# Tuning a nanobody against a Dyadobacter nitrogen starvation response protein

A valine on a target strand offered this nanobody both a hydrophobic side chain to lean on and a backbone to hydrogen-bond with. It belonged to an MSMEG_0570 family nitrogen starvation response protein from an unclassified Dyadobacter, and the sequence used may be one domain of that protein.

Target sequence: MPETYLKVQLPNDREEVIYSPSTIIKQYFEQASVMSLDDFQNNCSQALHHASNRVYERFGYECTSAMGELARVNGLVERIRKEAAEGARLEVVIVSMSE

Starting nanobody (VHH): QVQLQESGGGLVQPGGSLRLSCAASGSISSSNTVGWYRQAPGKQREPVAISVREDDTGYAEPVKGRFTISRDNAQNKVYLQMNSLKPEDTAVYYCWLLDGKVYEISWGQGTQVTVSS

Co-folded model of the target and the binder:
Amino acid sequence: MPETYLKVQLPNDREEVIYSPSTIIKQYFEQASVMSLDDFQNNCSQALHHASNRVYERFGYECTSAMGELARVNGLVERIRKEAAEGARLEVVIVSMSE
Amino acid sequence: QVQLQESGGGLVQPGGSLRLSCAASGSISSSNTVGWYRQAPGKQREPVAISVREDDTGYAEPVKGRFTISRDNAQNKVYLQMNSLKPEDTAVYYCWLLDGKVYEISWGQGTQVTVSS
């Protein structure tokens, strides 16, 4: 299964690369776009659960890499929310996706 | 509050080229992300291109290989070079800037690009 790396810019000028064990993540994001932090987190959750499910369907076990990546994303998002000024608009830039 | 103003739009034949410019009222630095969206009549806005820190760019699939984003931070300008234009590129093009320090996004007023015989 081709793997995918999603490059994003998070609030406060943070660059992150998010790993997916499946190209299905491309269905949840569009290159060169900007989206809210909430939508980003929700789409990551859906994408990484979907990718983990495809690994389970093929190999019979849950993909710990996908679930670990989701936990990492959730932690990053929560830290950003705690550090943000009240009322700040938190945006994520979807820079690119590569295999 | 950064104000953005696009220019360079117009009427062009299929296969032609246009260069859009976006002037910012404030400083653009390497910490800013800048980009372009477009909106065709009756459609939702869609992404076109982004520039993150001077050397990192991204493009939407319909324009990849035909459009090039660039910036001149010293002159507070962002550009979109549009080559091999097609009728489906007809849209209002909007420049935007994200200030990564204050988490604010600014949008331009838009410039019309029409690709038609």

All structures and binding outcomes here came from prediction, and none was measured. Residues are numbered sequentially along each chain, not by an antibody scheme.

That valine, target Val34, lay against the nanobody's framework Tyr37 and CDR3 Ile105. Target Ala32, Val93 and Val95 extended the nonpolar surface, while target Lys7, Asp13 and Glu15 presented charges to CDR2. Each trial was built on and compared with the best design so far, called the baseline.

## CDR3 and the acidic patch facing CDR2

Trial 1 made the change Y103N in CDR3, where the tyrosine had rested against target Pro11, Asn12 and Leu90. It was predicted to boost binding, and the variant became the baseline. Of those partners, Asn103 kept only Leu90. Lost contacts do not explain a gain, but the ring may have been too bulky for this spot.

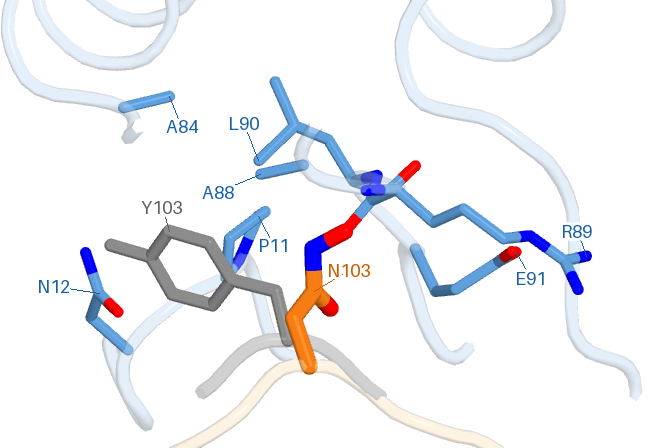
Y103N near target Pro11, Asn12 and Leu90, with the old side chain in gray, the new one in orange and target residues in blue. In every panel, a dashed line is a polar contact in that particular model; the text counts only contacts that most of the models share.

Trial 2 introduced R53Y in CDR2, replacing an arginine that formed a salt bridge with target Glu15. The variant was predicted to bind more weakly and was dropped. Tyr53 only grazed target Asp13 and Glu15. A neutral ring probably complemented these acidic residues less well than a positive side chain.

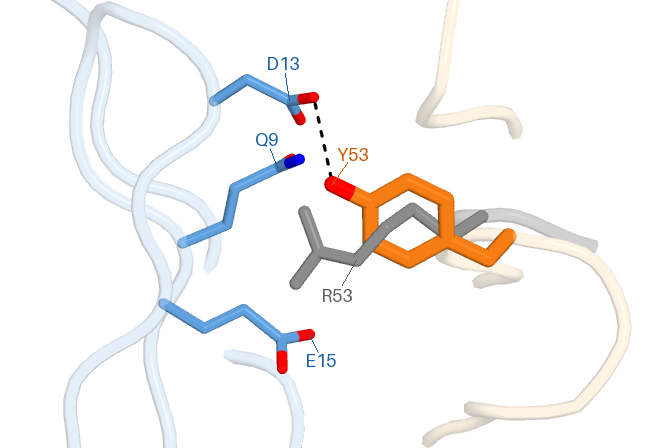
R53Y beside target Gln9, Asp13 and Glu15.

In trial 3, R53K exchanged the same salt-bridging arginine for lysine. Predicted binding was essentially unchanged, so Arg53 stayed. Lys53 made only light contact with target Gln9, Asp13 and Glu15. Set beside the tyrosine result, this suggested that a nearby positive charge mattered more than one particular salt bridge.

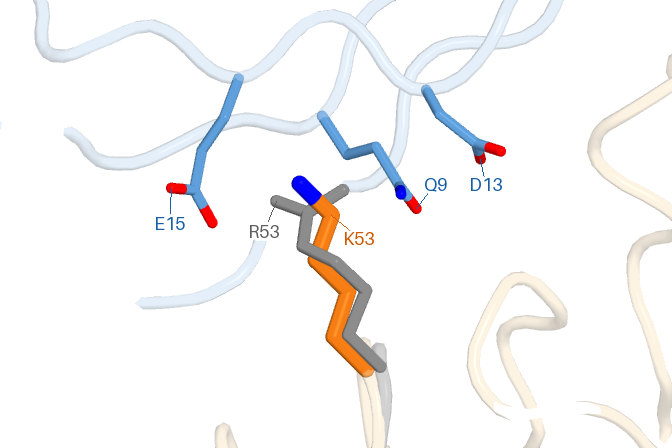
R53K with target Gln9, Asp13 and Glu15.

## CDR2 and CDR3 along the strands

Trial 4 combined V52H, D56V, G58W and Y59T in CDR2. Val52 had leaned on target Val95, and Asp56 had paired with target Lys7 while lying near the like-charged Glu15. Gly58 had brushed target Ala32 and Val95, and Tyr59 target Gln31 and Ala32. The set was predicted to diminish binding sharply and was discarded. The complex could not be modelled with confidence. Losing the salt bridge or crowding in a tryptophan could have been responsible, but no change was isolated.

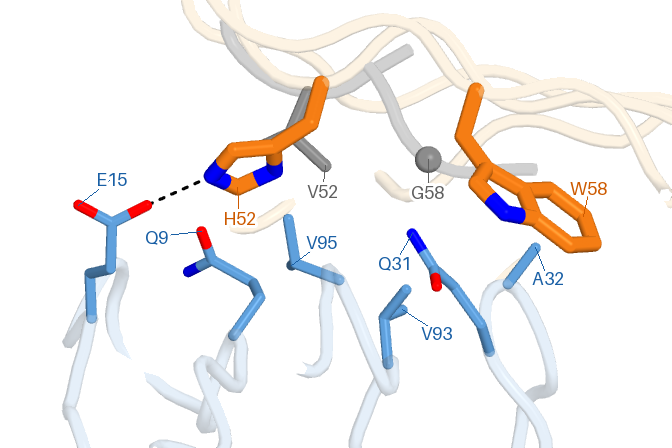
V52H and G58W with target Gln9, Glu15, Gln31, Ala32, Val93 and Val95.

Trial 5 joined I50L and R53F in CDR2 with W96Q and N103L in CDR3. On the target, Ile50 had touched Ala32 and Val95, Arg53 had paired with Glu15, Trp96 had covered Val34 and Val93, and Asn103 had met Leu90. The variant was predicted to bind far more weakly, and the baseline stood. No reliable binding arrangement emerged. Removing both a positive charge and a large nonpolar surface was a plausible cause, although the effects could not be separated.

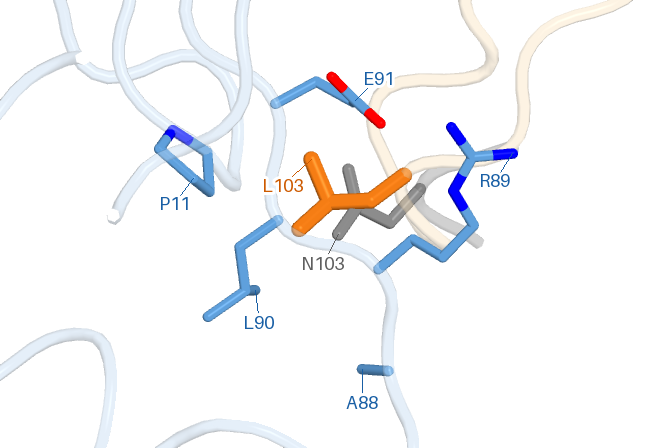
N103L near target Pro11, Leu90 and Glu91, with the variant laid onto the earlier design's pose.

Trial 6 tested G58D alone, at the CDR2 glycine that skimmed target Ala32 and Val95. It was predicted to diminish binding greatly and was not kept. Asp58 made only glancing contact with target Gln31, Ala32, Val95 and Ser96, although binder Asn103 gained a hydrogen bond to the backbone of target Glu91. A carboxylate is costly to pull out of water, and here it probably found no partner to repay that cost.

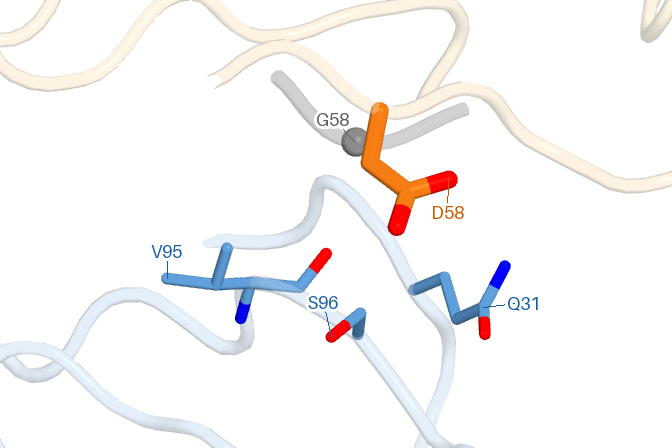
G58D beside target Gln31, Val95 and Ser96.

Trial 7 brought N103E to CDR3, replacing the asparagine that lay against target Leu90. This design was predicted to bind much more weakly, so Asn103 remained. Glu103 touched target Pro11 and hydrogen-bonded to the backbone of target Asn12, contacts that did not explain the loss. Its greater length, or its negative charge near target Glu91, may have outweighed them.

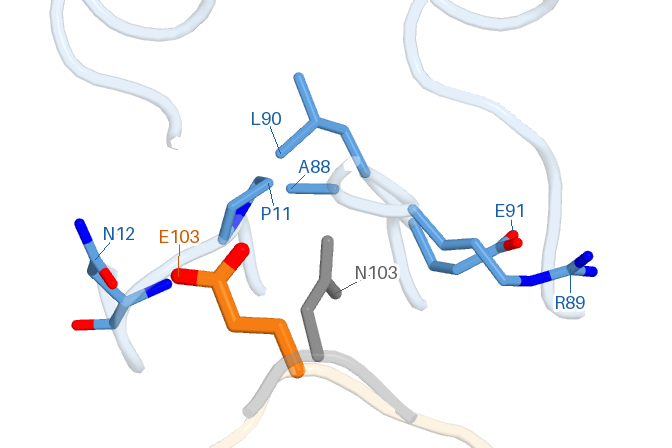
N103E among target Pro11, Asn12, Leu90 and Glu91.

## The rim of the site

Trial 8 made the change S31I in CDR1, where the serine had only just reached target Asp13. Predicted binding stayed about level, and the baseline was retained. Ile31 found no lasting contact with the target, so its added hydrophobic surface presumably had nothing to bury itself against.

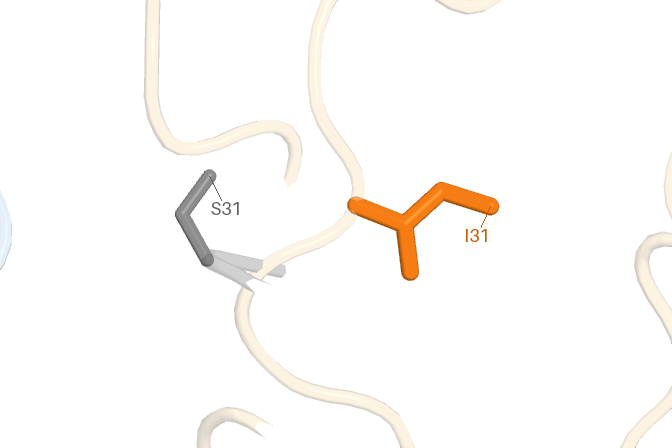
S31I, with the old binder laid onto the new pose and no target residue close enough to be drawn.

In trial 9, V52L lengthened a CDR2 side chain that rested on target Val95. The variant was predicted to bind about as tightly as the baseline and was not adopted. Leu52 lay against target Gln9 and Glu15 instead, apparently trading one packing arrangement for another of similar value.

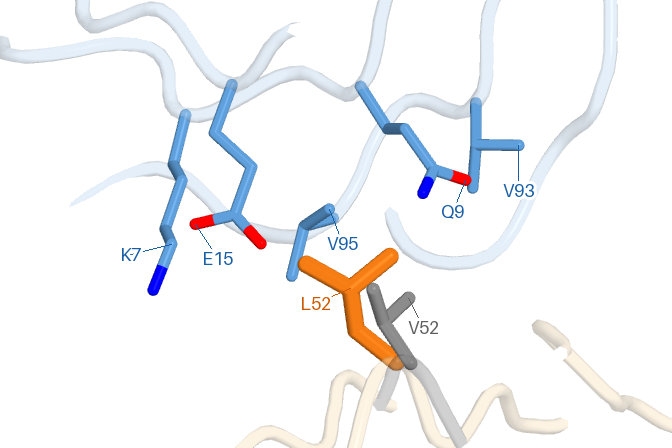
V52L with target Lys7, Gln9, Glu15, Val93 and Val95.

Trial 10 tried N103S, shortening the CDR3 residue next to target Leu90. It made little difference to predicted binding, and the asparagine was kept. Ser103 merely brushed target Pro11, Asn12 and Arg89. Taken with tyrosine and glutamate, this suggested that being small and neutral counted for more here than close packing.

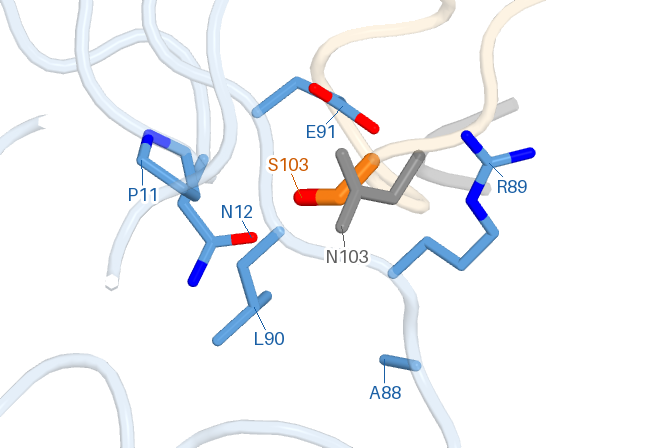
N103S near target Pro11, Asn12, Arg89 and Leu90.

## The valine-rich surface

Trial 11 applied I105A in CDR3, where the isoleucine sat against target Val34 and Glu91. The change was predicted to diminish binding severely and was rejected. Ala105 had no consistent contact with the target. A methyl group was probably too short to cover Val34, leaving that hydrophobic surface more exposed.

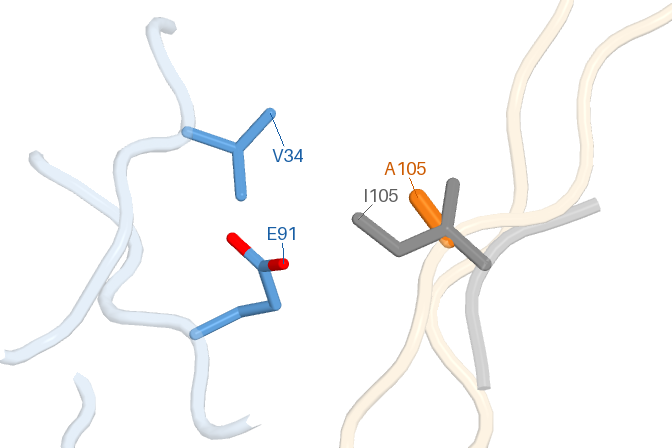
I105A opposite target Val34 and Glu91.

Trial 12 placed T33D in CDR1, at a threonine that touched target Val93. The variant was predicted to bind more weakly, so Thr33 stayed. Asp33 still met Val93 and also hydrogen-bonded to target Gln9, so the contacts alone did not account for the result. Partly burying a charge beside a valine may have cost more than the hydrogen bond returned.

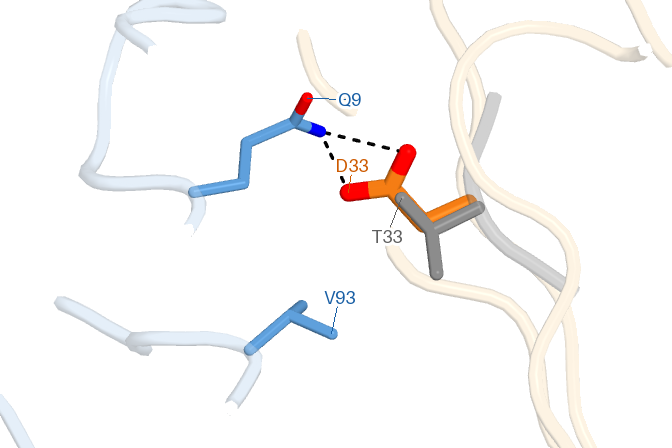
T33D with target Gln9 and Val93.

Trial 13 introduced I50P at the start of CDR2, where the isoleucine contacted target Ala32 and Val95. Predicted binding was comparable, and the baseline held. Pro50 settled against target Ala32 and Val93, while binder Ile105 lost its packing against target Val34. A compact nonpolar residue seemed sufficient at position 50, though the contacts left unclear why the loss at Val34 was tolerated.

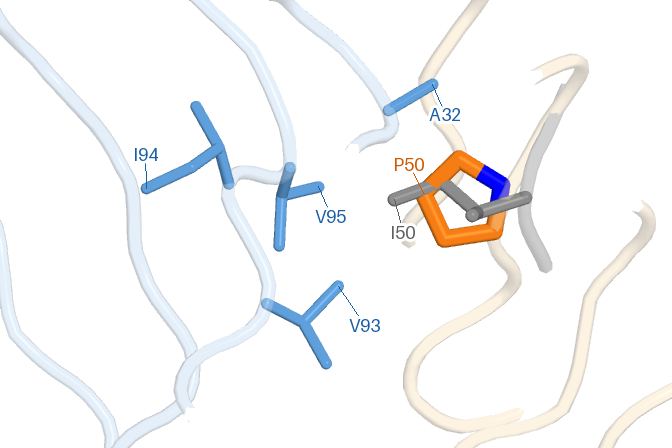
I50P beside target Ala32, Val93 and Val95.

In trial 14, I50Y put an aromatic ring in place of the same isoleucine, over target Ala32 and Val95. This variant was predicted to bind far more weakly and was set aside. It could not be placed on the target with any certainty. The space between the nanobody and the target strands was probably too narrow for tyrosine.

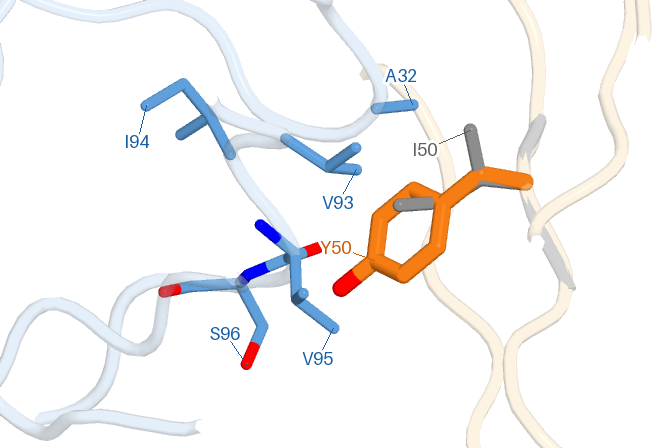
I50Y near target Ala32, Val93 and Val95, with the variant laid onto the earlier design's pose.

## Around target Ala32, Asp13 and Val34

Trial 15 made the change G58S, at the CDR2 glycine lying loosely by target Ala32 and Val95. It was predicted to boost binding and was carried into the baseline. Ser58 hydrogen-bonded to target Gln31 and to the backbone of target Val95. A small, neutral hydroxyl could probably satisfy these polar groups without the penalty of burying aspartate's charge.

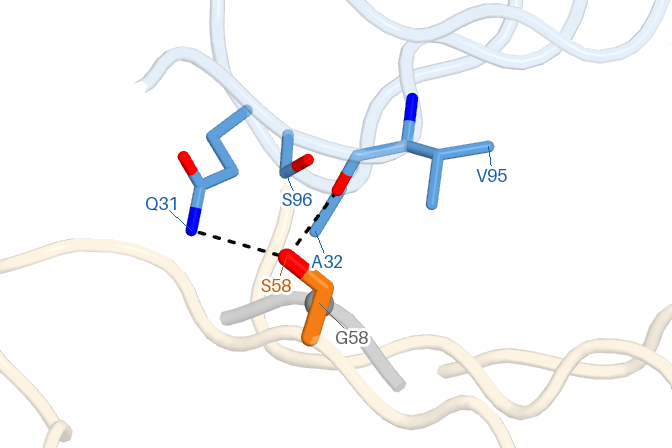
G58S with target Gln31, Ala32, Val95 and Ser96.

Trial 16 repeated R53K on this baseline, in which the arginine formed salt bridges with target Asp13 and Glu15. Predicted binding hardly moved, and Arg53 was retained. Lys53 held no steady contact, which again suggested that general attraction to the acidic patch was enough.

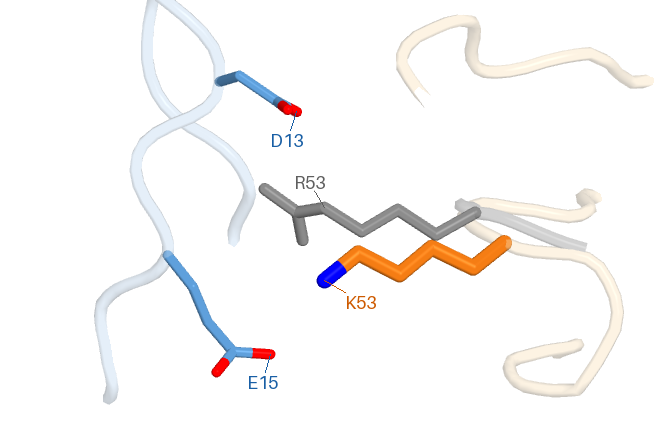
R53K facing target Asp13 and Glu15.

Trial 17 combined I50A and R53K in CDR2 with V102T and I105L in CDR3. Ile50 had rested on target Ala32 and Val95, Arg53 had paired with target Asp13 and Glu15, Val102 had lacked a regular partner, and Ile105 had touched target Val34. The variant was predicted to bind more tightly and became the baseline.

Ala50 kept contact with target Ala32, and Lys53 lay along target Gln9 and formed a salt bridge with target Asp13. Thr102 grazed target Arg89, while Leu105 reached target Val34 and Glu91. Elsewhere, binder Asp56 gained contact with target Val95, and binder Ser58 settled against target Ala32 and hydrogen-bonded to its backbone. The hydrogen bonds from binder Thr33 to target Gln9 and from Ser58 to target Gln31 were lost. A smaller residue at position 50 may have let CDR2 sit closer, but no single change could be credited.

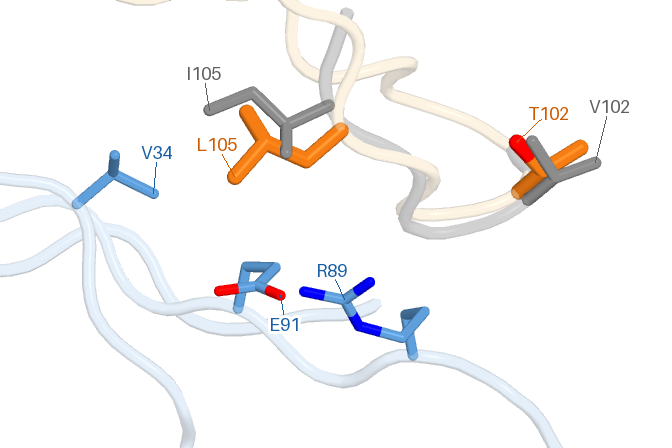
I105L and V102T with target Val34, Arg89 and Glu91.

## The whole interface

The best design came from trial 17 and carried I50A, R53K, G58S, V102T, Y103N and I105L. It was predicted to bind far more tightly than the starting nanobody, and its interface was modelled with confidence.

Final nanobody: QVQLQESGGGLVQPGGSLRLSCAASGSISSSNTVGWYRQAPGKQREPVAASVKEDDTSYAEPVKGRFTISRDNAQNKVYLQMNSLKPEDTAVYYCWLLDGKTNELSWGQGTQVTVSS

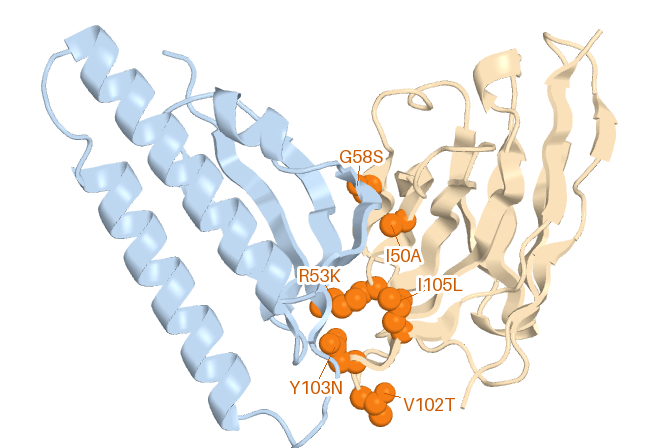
The final complex, with the target in pale blue, the binder in pale orange and side chains that differ from the start as orange spheres.

The predictions favored hydrophobic cover for the target's valines. Binder Tyr37, Trp96, Leu105 and Trp107 gathered around target Val34, binder Thr33 and Trp96 met target Val93, and binder Val52 met target Val95. Of these, position 105 had the clearest evidence for needing a sizeable aliphatic side chain, such as isoleucine or leucine. The framework contacts were never varied.

Around that core, the predictions favored a small or medium nonpolar residue at binder position 50, serine at 58 to reach the target backbone, and a small, neutral polar residue at 103. Position 53 suited either arginine or lysine opposite the acidic patch. Binder Asp56 kept its salt bridge with target Lys7, although it was never tested alone. The choices to avoid were tyrosine at 50, 53 or 103, alanine at 105, and acidic side chains at 33, 58 or 103, which diminished predicted binding even when new hydrogen bonds appeared.